Binder design against a threonyl-tRNA synthetase editing domain-containing protein

The target is a threonyl-tRNA synthetase editing domain-containing protein from bacteria.

Target sequence: MARIYPHGTVRWVALPEMVKLYPVRIWSEMDGVRLWRQDPGMKMLMLHVSDFWYRSHCRNLETEEERQQEATVAGGAVLAWIHVEPHDLDDRVTAVRKAIKNLKWHARKVEVEQVVLHSFAHLAEQTAEPEASRSIIEEVGERLVSVGFQVHHTPWGYFNEFKMHVEGPGIAKVFKSF
Starting minibinder: MKKILDREDPVFMVKKGDISYLIVDRNANKPTEDGKRTYLILPMDKDGRLIAEPEVILTEKELEELLE

The predicted pose of the binder on its target:
Amino acid sequence: MARIYPHGTVRWVALPEMVKLYPVRIWSEMDGVRLWRQDPGMKMLMLHVSDFWYRSHCRNLETEEERQQEATVAGGAVLAWIHVEPHDLDDRVTAVRKAIKNLKWHARKVEVEQVVLHSFAHLAEQTAEPEASRSIIEEVGERLVSVGFQVHHTPWGYFNEFKMHVEGPGIAKVFKSF
Amino acid sequence: MKKILDREDPVFMVKKGDISYLIVDRNANKPTEDGKRTYLILPMDKDGRLIAEPEVILTEKELEELLE
């Protein structure tokens, strides 16, 4: 029986030994749907920016009031693009804890004490409901403030304009899935 | 050129002309069949302004074409 090979480092696994041998063709034929359950949740792109500017452009969510927000974040920051997936709601405590852990790690690596949190929905195919996403991101922000970070939130429910300088070293750009 | 998509880093920057593209491998560190990997593309102009186009999700082949 052909063995199911893991592409890269992951496999379809499950099974008592048959898998490596073969889930059959679990991998390619019978599996019209290859569900990799390995992606446990929230996805986050973190960018070390030397400066960052944002301005609300227009509402994305009709429930938001018309308002104008504009700011420059000077002095270096980690800009976090946070994509909350429906699965994150199954264990919110863990999702929030891991988000904070990664943000503190990256901020320490690039030696900044400012974080900008931006809700974003294009790092995965599924997206949590807006209010759930907002709730999680707000909690992440509150917890980061409680441990000494200066935290900024881009305008919720708005399409925004951004201007930034992303630092050159490789560590300035990190993508995590947790 | 053809090896630009052979990178191990899930996020990288490529400049073409006056546009800098920040590229995110949305399937990073996961096994994915050839041709089904997708990338998020964040284009920025020479002043660092994120270009306000619809966000761009490309397959590997489309990304190769963009960067050629």

Structures and binding outcomes alike are computed here; none of them was measured in a laboratory.

1. The first parent is the starting minibinder. What do valine 11 to threonine and arginine 26 to glutamate do to it? Val11, on the first strand, rests against the target's Leu45, Lys173 and Phe175. Arg26, in a loop, hydrogen-bonds to the backbone of the target's His122 and forms a salt bridge with its Glu125. Prediction: binding is greatly reduced, and the parent stays. The model finds no trustworthy placement for this candidate, so its new contacts can't be read. A likely factor is charge, since Glu26 would face the target's Glu125 with like charge, but the two edits aren't separated.

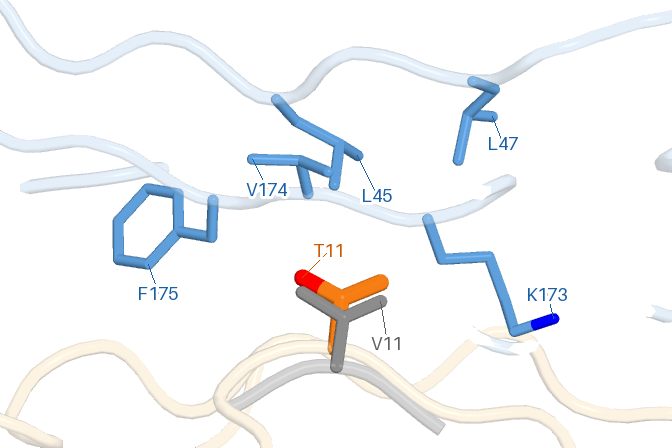
Valine 11 to threonine near the target's Leu45, Lys173 and Phe175, with the old side chain gray, the new one orange and target residues blue. Each close-up shows one of several predicted models, with close polar atoms joined by dashes; the text counts only contacts that most of the models share.

2. What if position 11 stays greasy but grows? This candidate pairs valine 11 to leucine with glutamate 33 to aspartate. Val11 has the same three target neighbors as before, while Glu33, in a loop, only grazes the target's Arg34. Prediction: the pair is strongly deleterious, and the parent stays. Again no reliable pose emerges, so the contacts can't explain the result. One possibility is that the larger leucine fits poorly where valine sat, though the edit at 33 may share the blame.

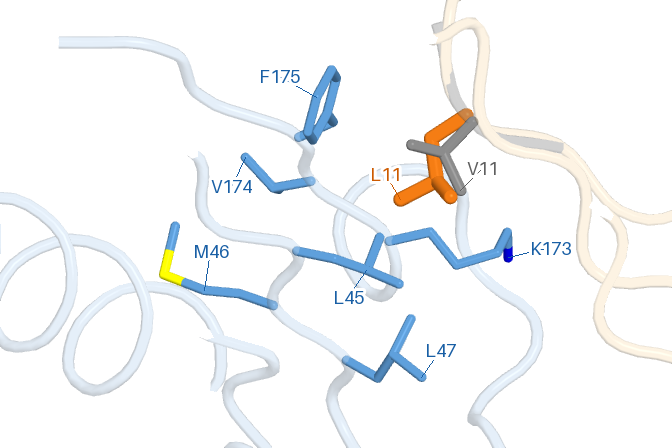
Valine 11 to leucine beside the target's Leu45, Leu47, Lys173 and Phe175, laid onto the earlier design's pose.

3. Can one greasy side chain replace another at position 13 while position 33 loses its charge? The edits are methionine 13 to leucine and glutamate 33 to leucine. Met13, on the first strand, lies against the target's Val166; Glu33 has only its slight touch on Arg34. Prediction: the modelled interaction gets weaker, and the parent stays. The binder shifts, Leu13 has no lasting contact with the target, and Leu33 makes only a faint one with the target's Leu35. The lost contact at Val166 may matter, but the candidate can't say which edit costs more.

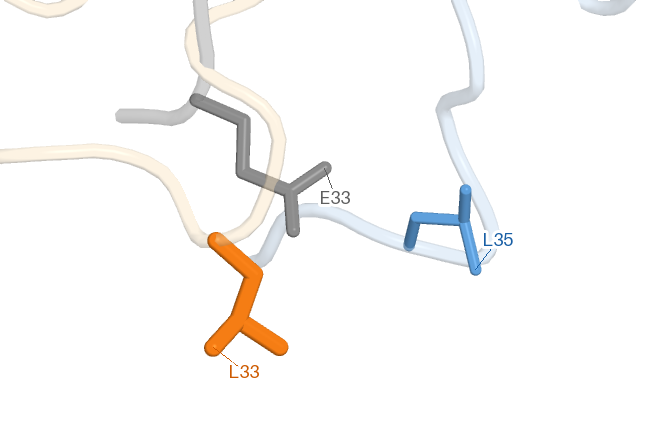
Glutamate 33 to leucine, with the target's Leu35.

4. How does the parent respond to proline 10 to leucine and leucine 50 to methionine? Both are loop residues. Pro10 sits on the target's Phe175. Leu50 covers the target's Phe162 and pairs with it backbone to backbone. Prediction: binding is reduced, and the parent stays. Yet Leu10 still meets Phe175, and Met50 keeps both links to Phe162 while adding contacts with the target's Trp81 and Met164. The binder has shifted, and the listed contacts don't explain the loss.

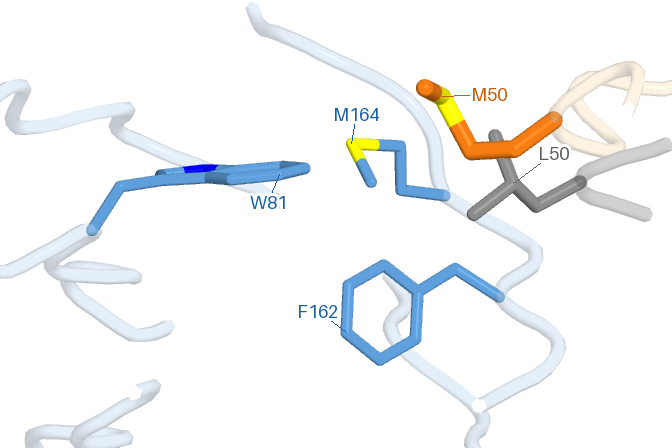
Leucine 50 to methionine against the target's Trp81, Phe162 and Met164.

5. Do residues that touch nothing matter? Here the edits are aspartate 9 to asparagine, in a loop, and proline 54 to glutamine, on the fourth strand. Neither old residue has a steady contact with the target. Prediction: the pair is beneficial, so Asn9 and Gln54 are carried forward in a new parent. Neither new side chain gains a steady contact either. The pose shifts, and the binder's Glu55 leaves the target's His122 and now lies on its Phe120. These contacts don't account for the gain, and the edits can't be credited separately.

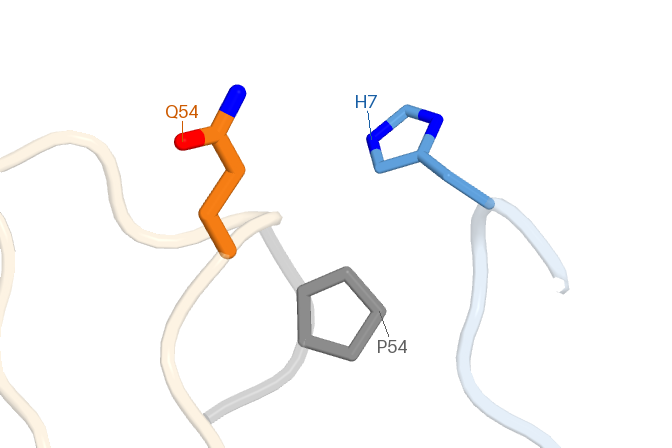
Proline 54 to glutamine, with the target's His7.

6. What follows from glutamate 55 to asparagine and lysine 61 to glutamate? In the new parent, Glu55, on the fourth strand, lies against the target's Phe120. Lys61, on the helix, has slight contact with the target's Glu17. Prediction: the two edits together destabilize the complex, and the parent stays. Asn55 hydrogen-bonds to and rests on the target's His122 instead, while Glu61 has no steady partner. Asparagine's shorter side chain may be less able to keep Phe120 covered, though the pose also moves.

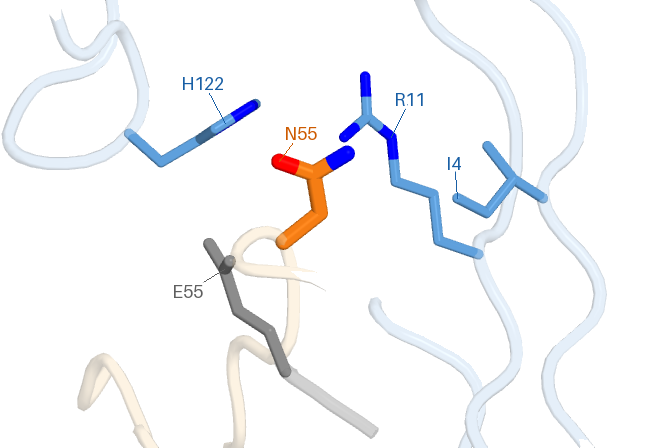
Glutamate 55 to asparagine, with the target's Ile4, Arg11 and His122.

7. Must position 26 be charged? This candidate carries arginine 26 to asparagine and glutamate 33 to isoleucine. Arg26 hydrogen-bonds to the backbone of the target's His122, rests on Leu123 and forms a salt bridge with Glu125. Glu33 lightly touches the target's Trp27 and Trp36. Prediction: binding is much reduced, and the parent stays. Asn26 reaches the target's Trp27 and the backbone of Leu123, and Ile33 finds Arg25 and Met30. But neutral asparagine cannot replace the salt bridge to Glu125, which probably hurts. The binder's Lys30 also loses its salt bridge with the target's Asp39.

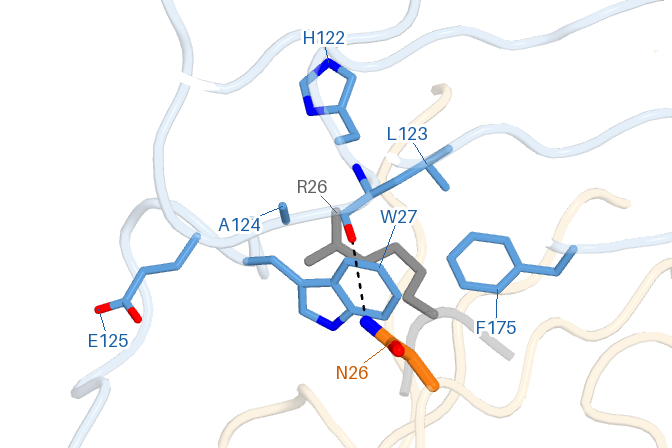
Arginine 26 to asparagine near the target's Trp27, His122, Leu123, Ala124 and Glu125.

8. How much depends on the helix? The edits are lysine 61 to tyrosine and glutamate 62 to threonine. Lys61 lightly touches the target's Glu17, and Glu62 does the same to its Tyr5. Prediction: the pair is strongly deleterious, and the parent stays. Neither new side chain has a steady target contact, although the binder's Ile57 gains one with the target's Val10. Such faint original touches don't explain so large a loss, so the cause is open.

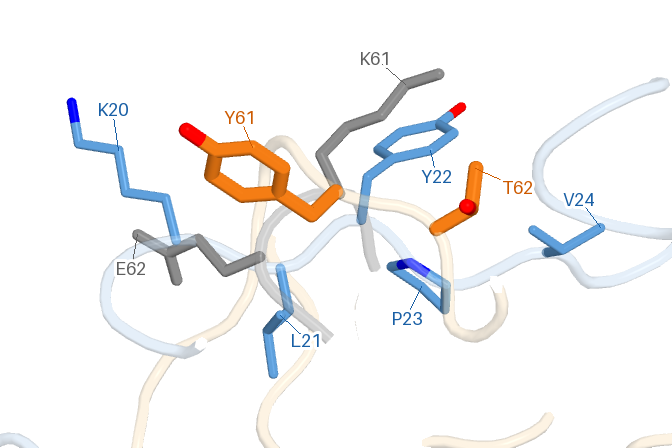
Lysine 61 to tyrosine and glutamate 62 to threonine, with the target's Lys20, Leu21, Tyr22, Pro23 and Val24.

9. Can two acids lose their charge but keep their polarity? This candidate tests glutamate 33 to glutamine and aspartate 47 to glutamine, both in loops. Glu33 grazes the target's Trp27 and Trp36; Asp47 lies near its Lys163. Prediction: the modelled interaction gets much weaker, and the parent stays. Gln33 has no steady contact, and Gln47 still only skims Lys163. Losing a negative charge beside that lysine may contribute, but it seems a small cause for a large effect.

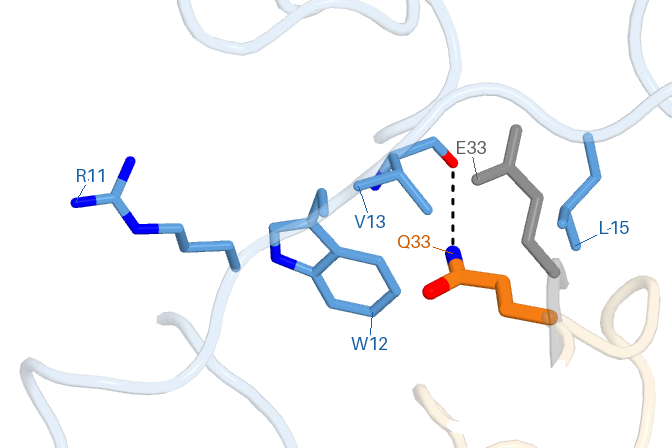
Glutamate 33 to glutamine, with the target's Arg11, Trp12, Val13 and Leu15.

10. What do lysine 3 to arginine and leucine 22 to histidine do? Lys3, in a loop, touches nothing steadily. Leu22, on the second strand, covers the target's Leu47 and Lys173. Prediction: binding is greatly reduced, and the parent stays. Arg3 keeps the charge and still has no partner. His22 turns up against the target's Val166 instead, and the binder's Arg26 loses its contact with Leu123. The more polar histidine is probably a poorer match for greasy Leu47, though the pairing leaves this unproven.

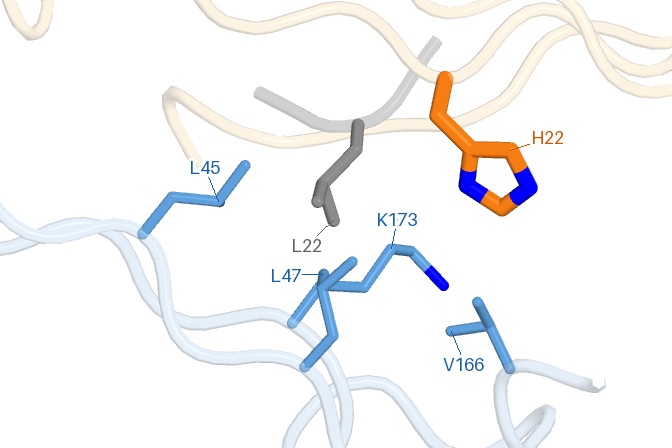
Leucine 22 to histidine among the target's Leu45, Leu47, Val166 and Lys173.

11. What if a small loop residue becomes long and greasy, and a strand acid becomes neutral? The edits are alanine 28 to methionine and glutamate 53 to glutamine. Ala28 just reaches the target's Phe175; Glu53, on the fourth strand, has no steady contact. Prediction: the pair stabilizes the complex, and Met28 and Gln53 join Asn9 and Gln54 in a new parent. Met28 spreads over the target's Phe175, Lys176 and Ser177, and Gln53 rests on Phe120. Elsewhere, the binder's Asn9 hydrogen-bonds to the backbone of Lys173, and Arg26 gains His122 and the backbone of Ala124. Methionine's greater greasy surface likely helps, but the two edits share the credit.

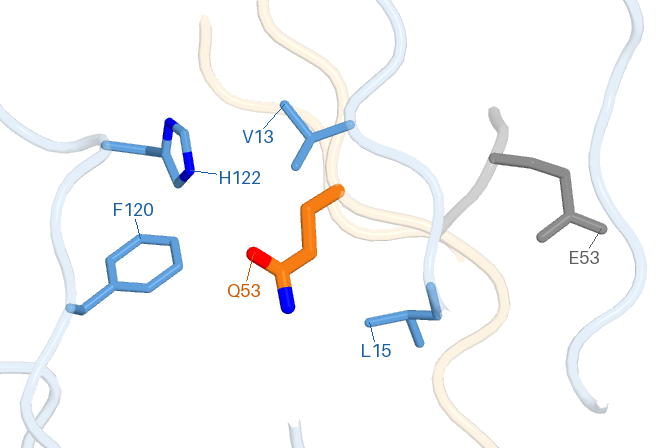
Glutamate 53 to glutamine, with the target's Val13, Leu15, Phe120 and His122.

12. Do glycine 48 to serine and glutamate 62 to valine suit this parent? Gly48, in a loop, pairs backbone to backbone with the target's Met164. Glu62, on the helix, now hydrogen-bonds to and rests on the target's His7. Prediction: the edits are strongly deleterious together, and the parent stays. Ser48 keeps its backbone bond, but Val62 has no steady contact; its side chain cannot hydrogen-bond to His7, a plausible part of the cost. The binder's Arg26 also loses its salt bridge with Glu125 and its contacts with His122 and Ala124.

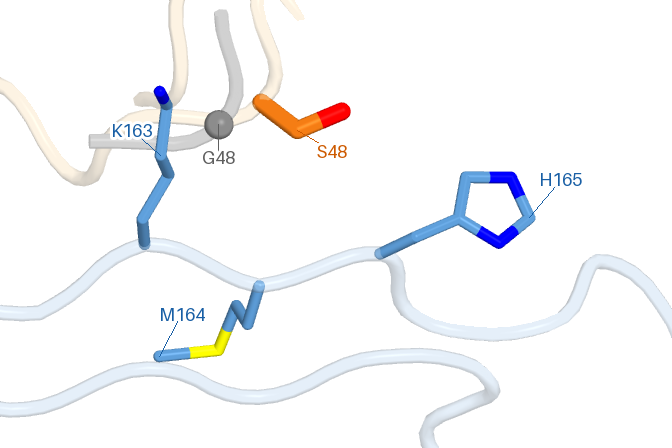
Glycine 48 to serine near the target's Lys163, Met164 and His165.

13. What happens when two strand residues both turn acidic, through threonine 38 to glutamate and valine 56 to glutamate? Thr38 has no steady target contact, while Val56 lies against the target's Val10. Prediction: binding is reduced, and the parent stays. Glu38 comes close to the target's Glu125, and Glu56 abandons Val10. The binder's Arg26 loses its contact with His122 and its bond to the backbone of Ala124. Like charges at Glu38 and Glu125 probably repel, but either edit could contribute.

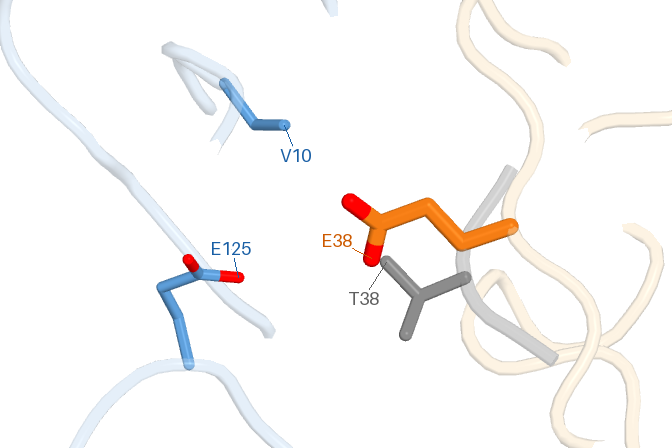
Threonine 38 to glutamate, with the target's Val10 and Glu125.

14. Does threonine 38 to glutamate fare differently beside glutamate 55 to glutamine? Thr38 again starts without a partner, and Glu55 hydrogen-bonds to the target's His122. Prediction: the modelled interaction gets weaker, and the parent stays. This time Glu38 forms a salt bridge with the target's Arg25, and Gln55 keeps its bond to His122 and rests on it too. Yet the binder's Arg26 loses His122, Leu123 and the backbone of Ala124, which may outweigh those gains.

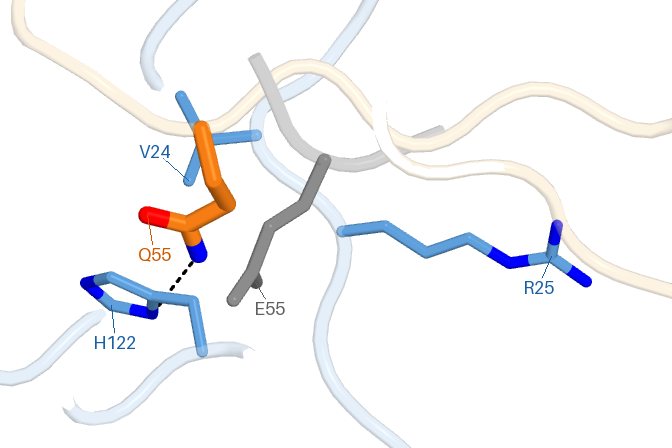
Glutamate 55 to glutamine, with the target's Val24, Arg25 and His122.

15. What of asparagine 27 to glycine with threonine 38 to proline? Asn27, in a loop, slightly touches the target's Trp36; Thr38 touches nothing steadily. Prediction: the pair is deleterious, and the parent stays. Gly27 has no contact, while Pro38 rests on Trp36. Once more the binder's Arg26 loses His122 and Ala124. That may explain the drop, but the contacts don't show which edit is responsible.

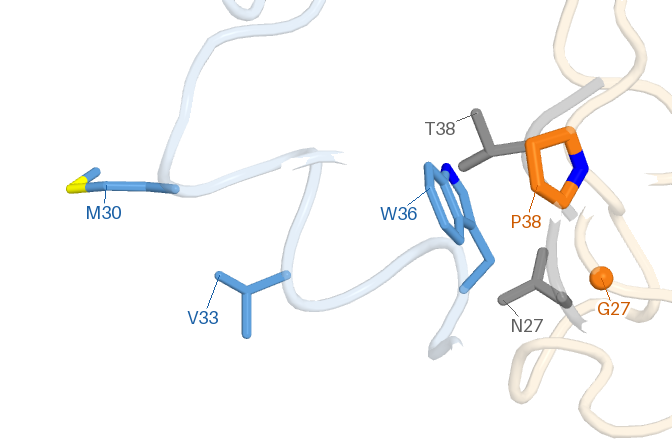
Threonine 38 to proline and asparagine 27 to glycine near the target's Met30, Val33 and Trp36.

16. How does valine 56 to glutamate behave beside isoleucine 57 to phenylalanine? Val56 covers the target's Val10, and Ile57, its strand neighbor, merely brushes Gly8. Prediction: binding is about unchanged, and the parent stays. Glu56 loses its contact, but Phe57 lies against the target's Met30, and the binder's Gln53 hydrogen-bonds to and rests on His122. These gains may offset the loss at Val10.

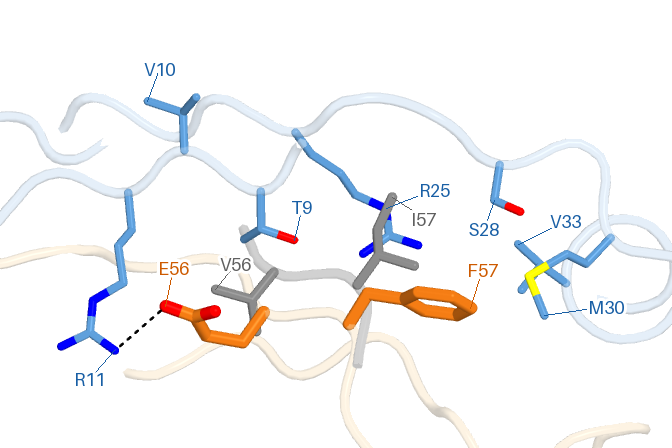
Isoleucine 57 to phenylalanine and valine 56 to glutamate, with the target's Val10, Arg25 and Met30.

17. Can methionine 13 to glutamine and arginine 49 to lysine stand in for the originals? Met13 rests on the target's Val166. Arg49, in a loop, forms a salt bridge with the target's Glu161, despite like charge nearby at Arg55. Prediction: the pair is roughly neutral, and the parent stays. Gln13 moves to the target's Lys173, while Lys49 keeps the salt bridge and also touches Trp53. Keeping the positive charge at 49 probably helps preserve the interaction.

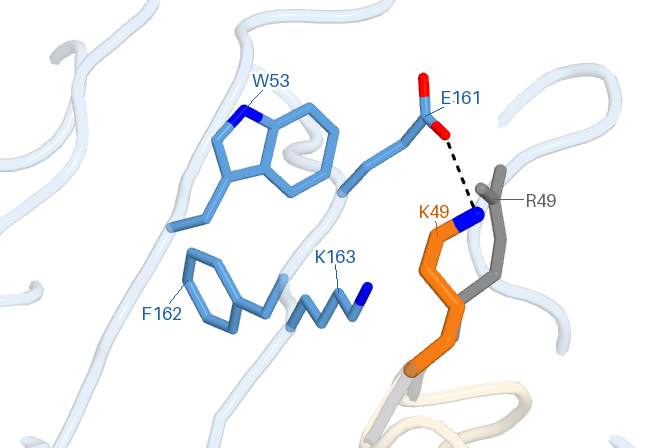
Arginine 49 to lysine, with the target's Trp53, Glu161, Phe162 and Lys163.

The best design is therefore the parent from candidate 11, with Asn9, Met28, Gln53 and Gln54. Its predicted binding is better than the starting minibinder's.

Final design: MKKILDRENPVFMVKKGDISYLIVDRNMNKPTEDGKRTYLILPMDKDGRLIAQQEVILTEKELEELLE

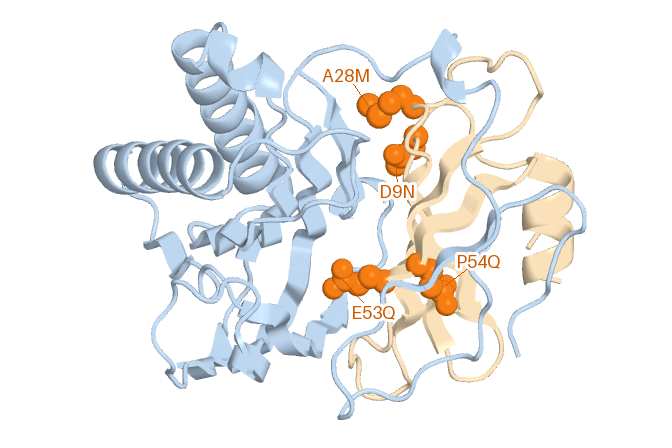
The whole final complex, with the target pale blue, the binder pale orange, and the side chains that differ from the start as orange spheres.

What does this target want from a binder? The predictions favor greasy side chains where the target is greasy: Val11, Leu22 and Val24 over Leu45, Leu47 and Phe175, with Met28 extending that cover. Both replacements at 11 and the histidine at 22 come with large predicted losses, though always beside a second edit. Met13 is less clear, since glutamine there, paired with lysine 49, is about neutral.

Position 26 favors arginine, which reaches the backbone of His122 and Ala124 and the charge of Glu125. Position 49 favors a positive charge facing Glu161. The loop from 48 to 50 lines up its backbone with Met164 and Phe162. At 55, glutamate bonds to His122; asparagine and glutamine can too, yet both sit in weaker candidates.

What to avoid is less certain, because every candidate pairs two edits. The predictions advise against an acid at 26 and against replacing Glu33, whose four substitutions all accompany losses. They also advise caution at Thr38 and at Glu62, which reaches His7 in the final model. Glutamate at 56 appears in one weaker candidate and one neutral one, so it isn't clearly harmful. A new contact alone doesn't promise a gain: several candidates add one and still lose predicted binding.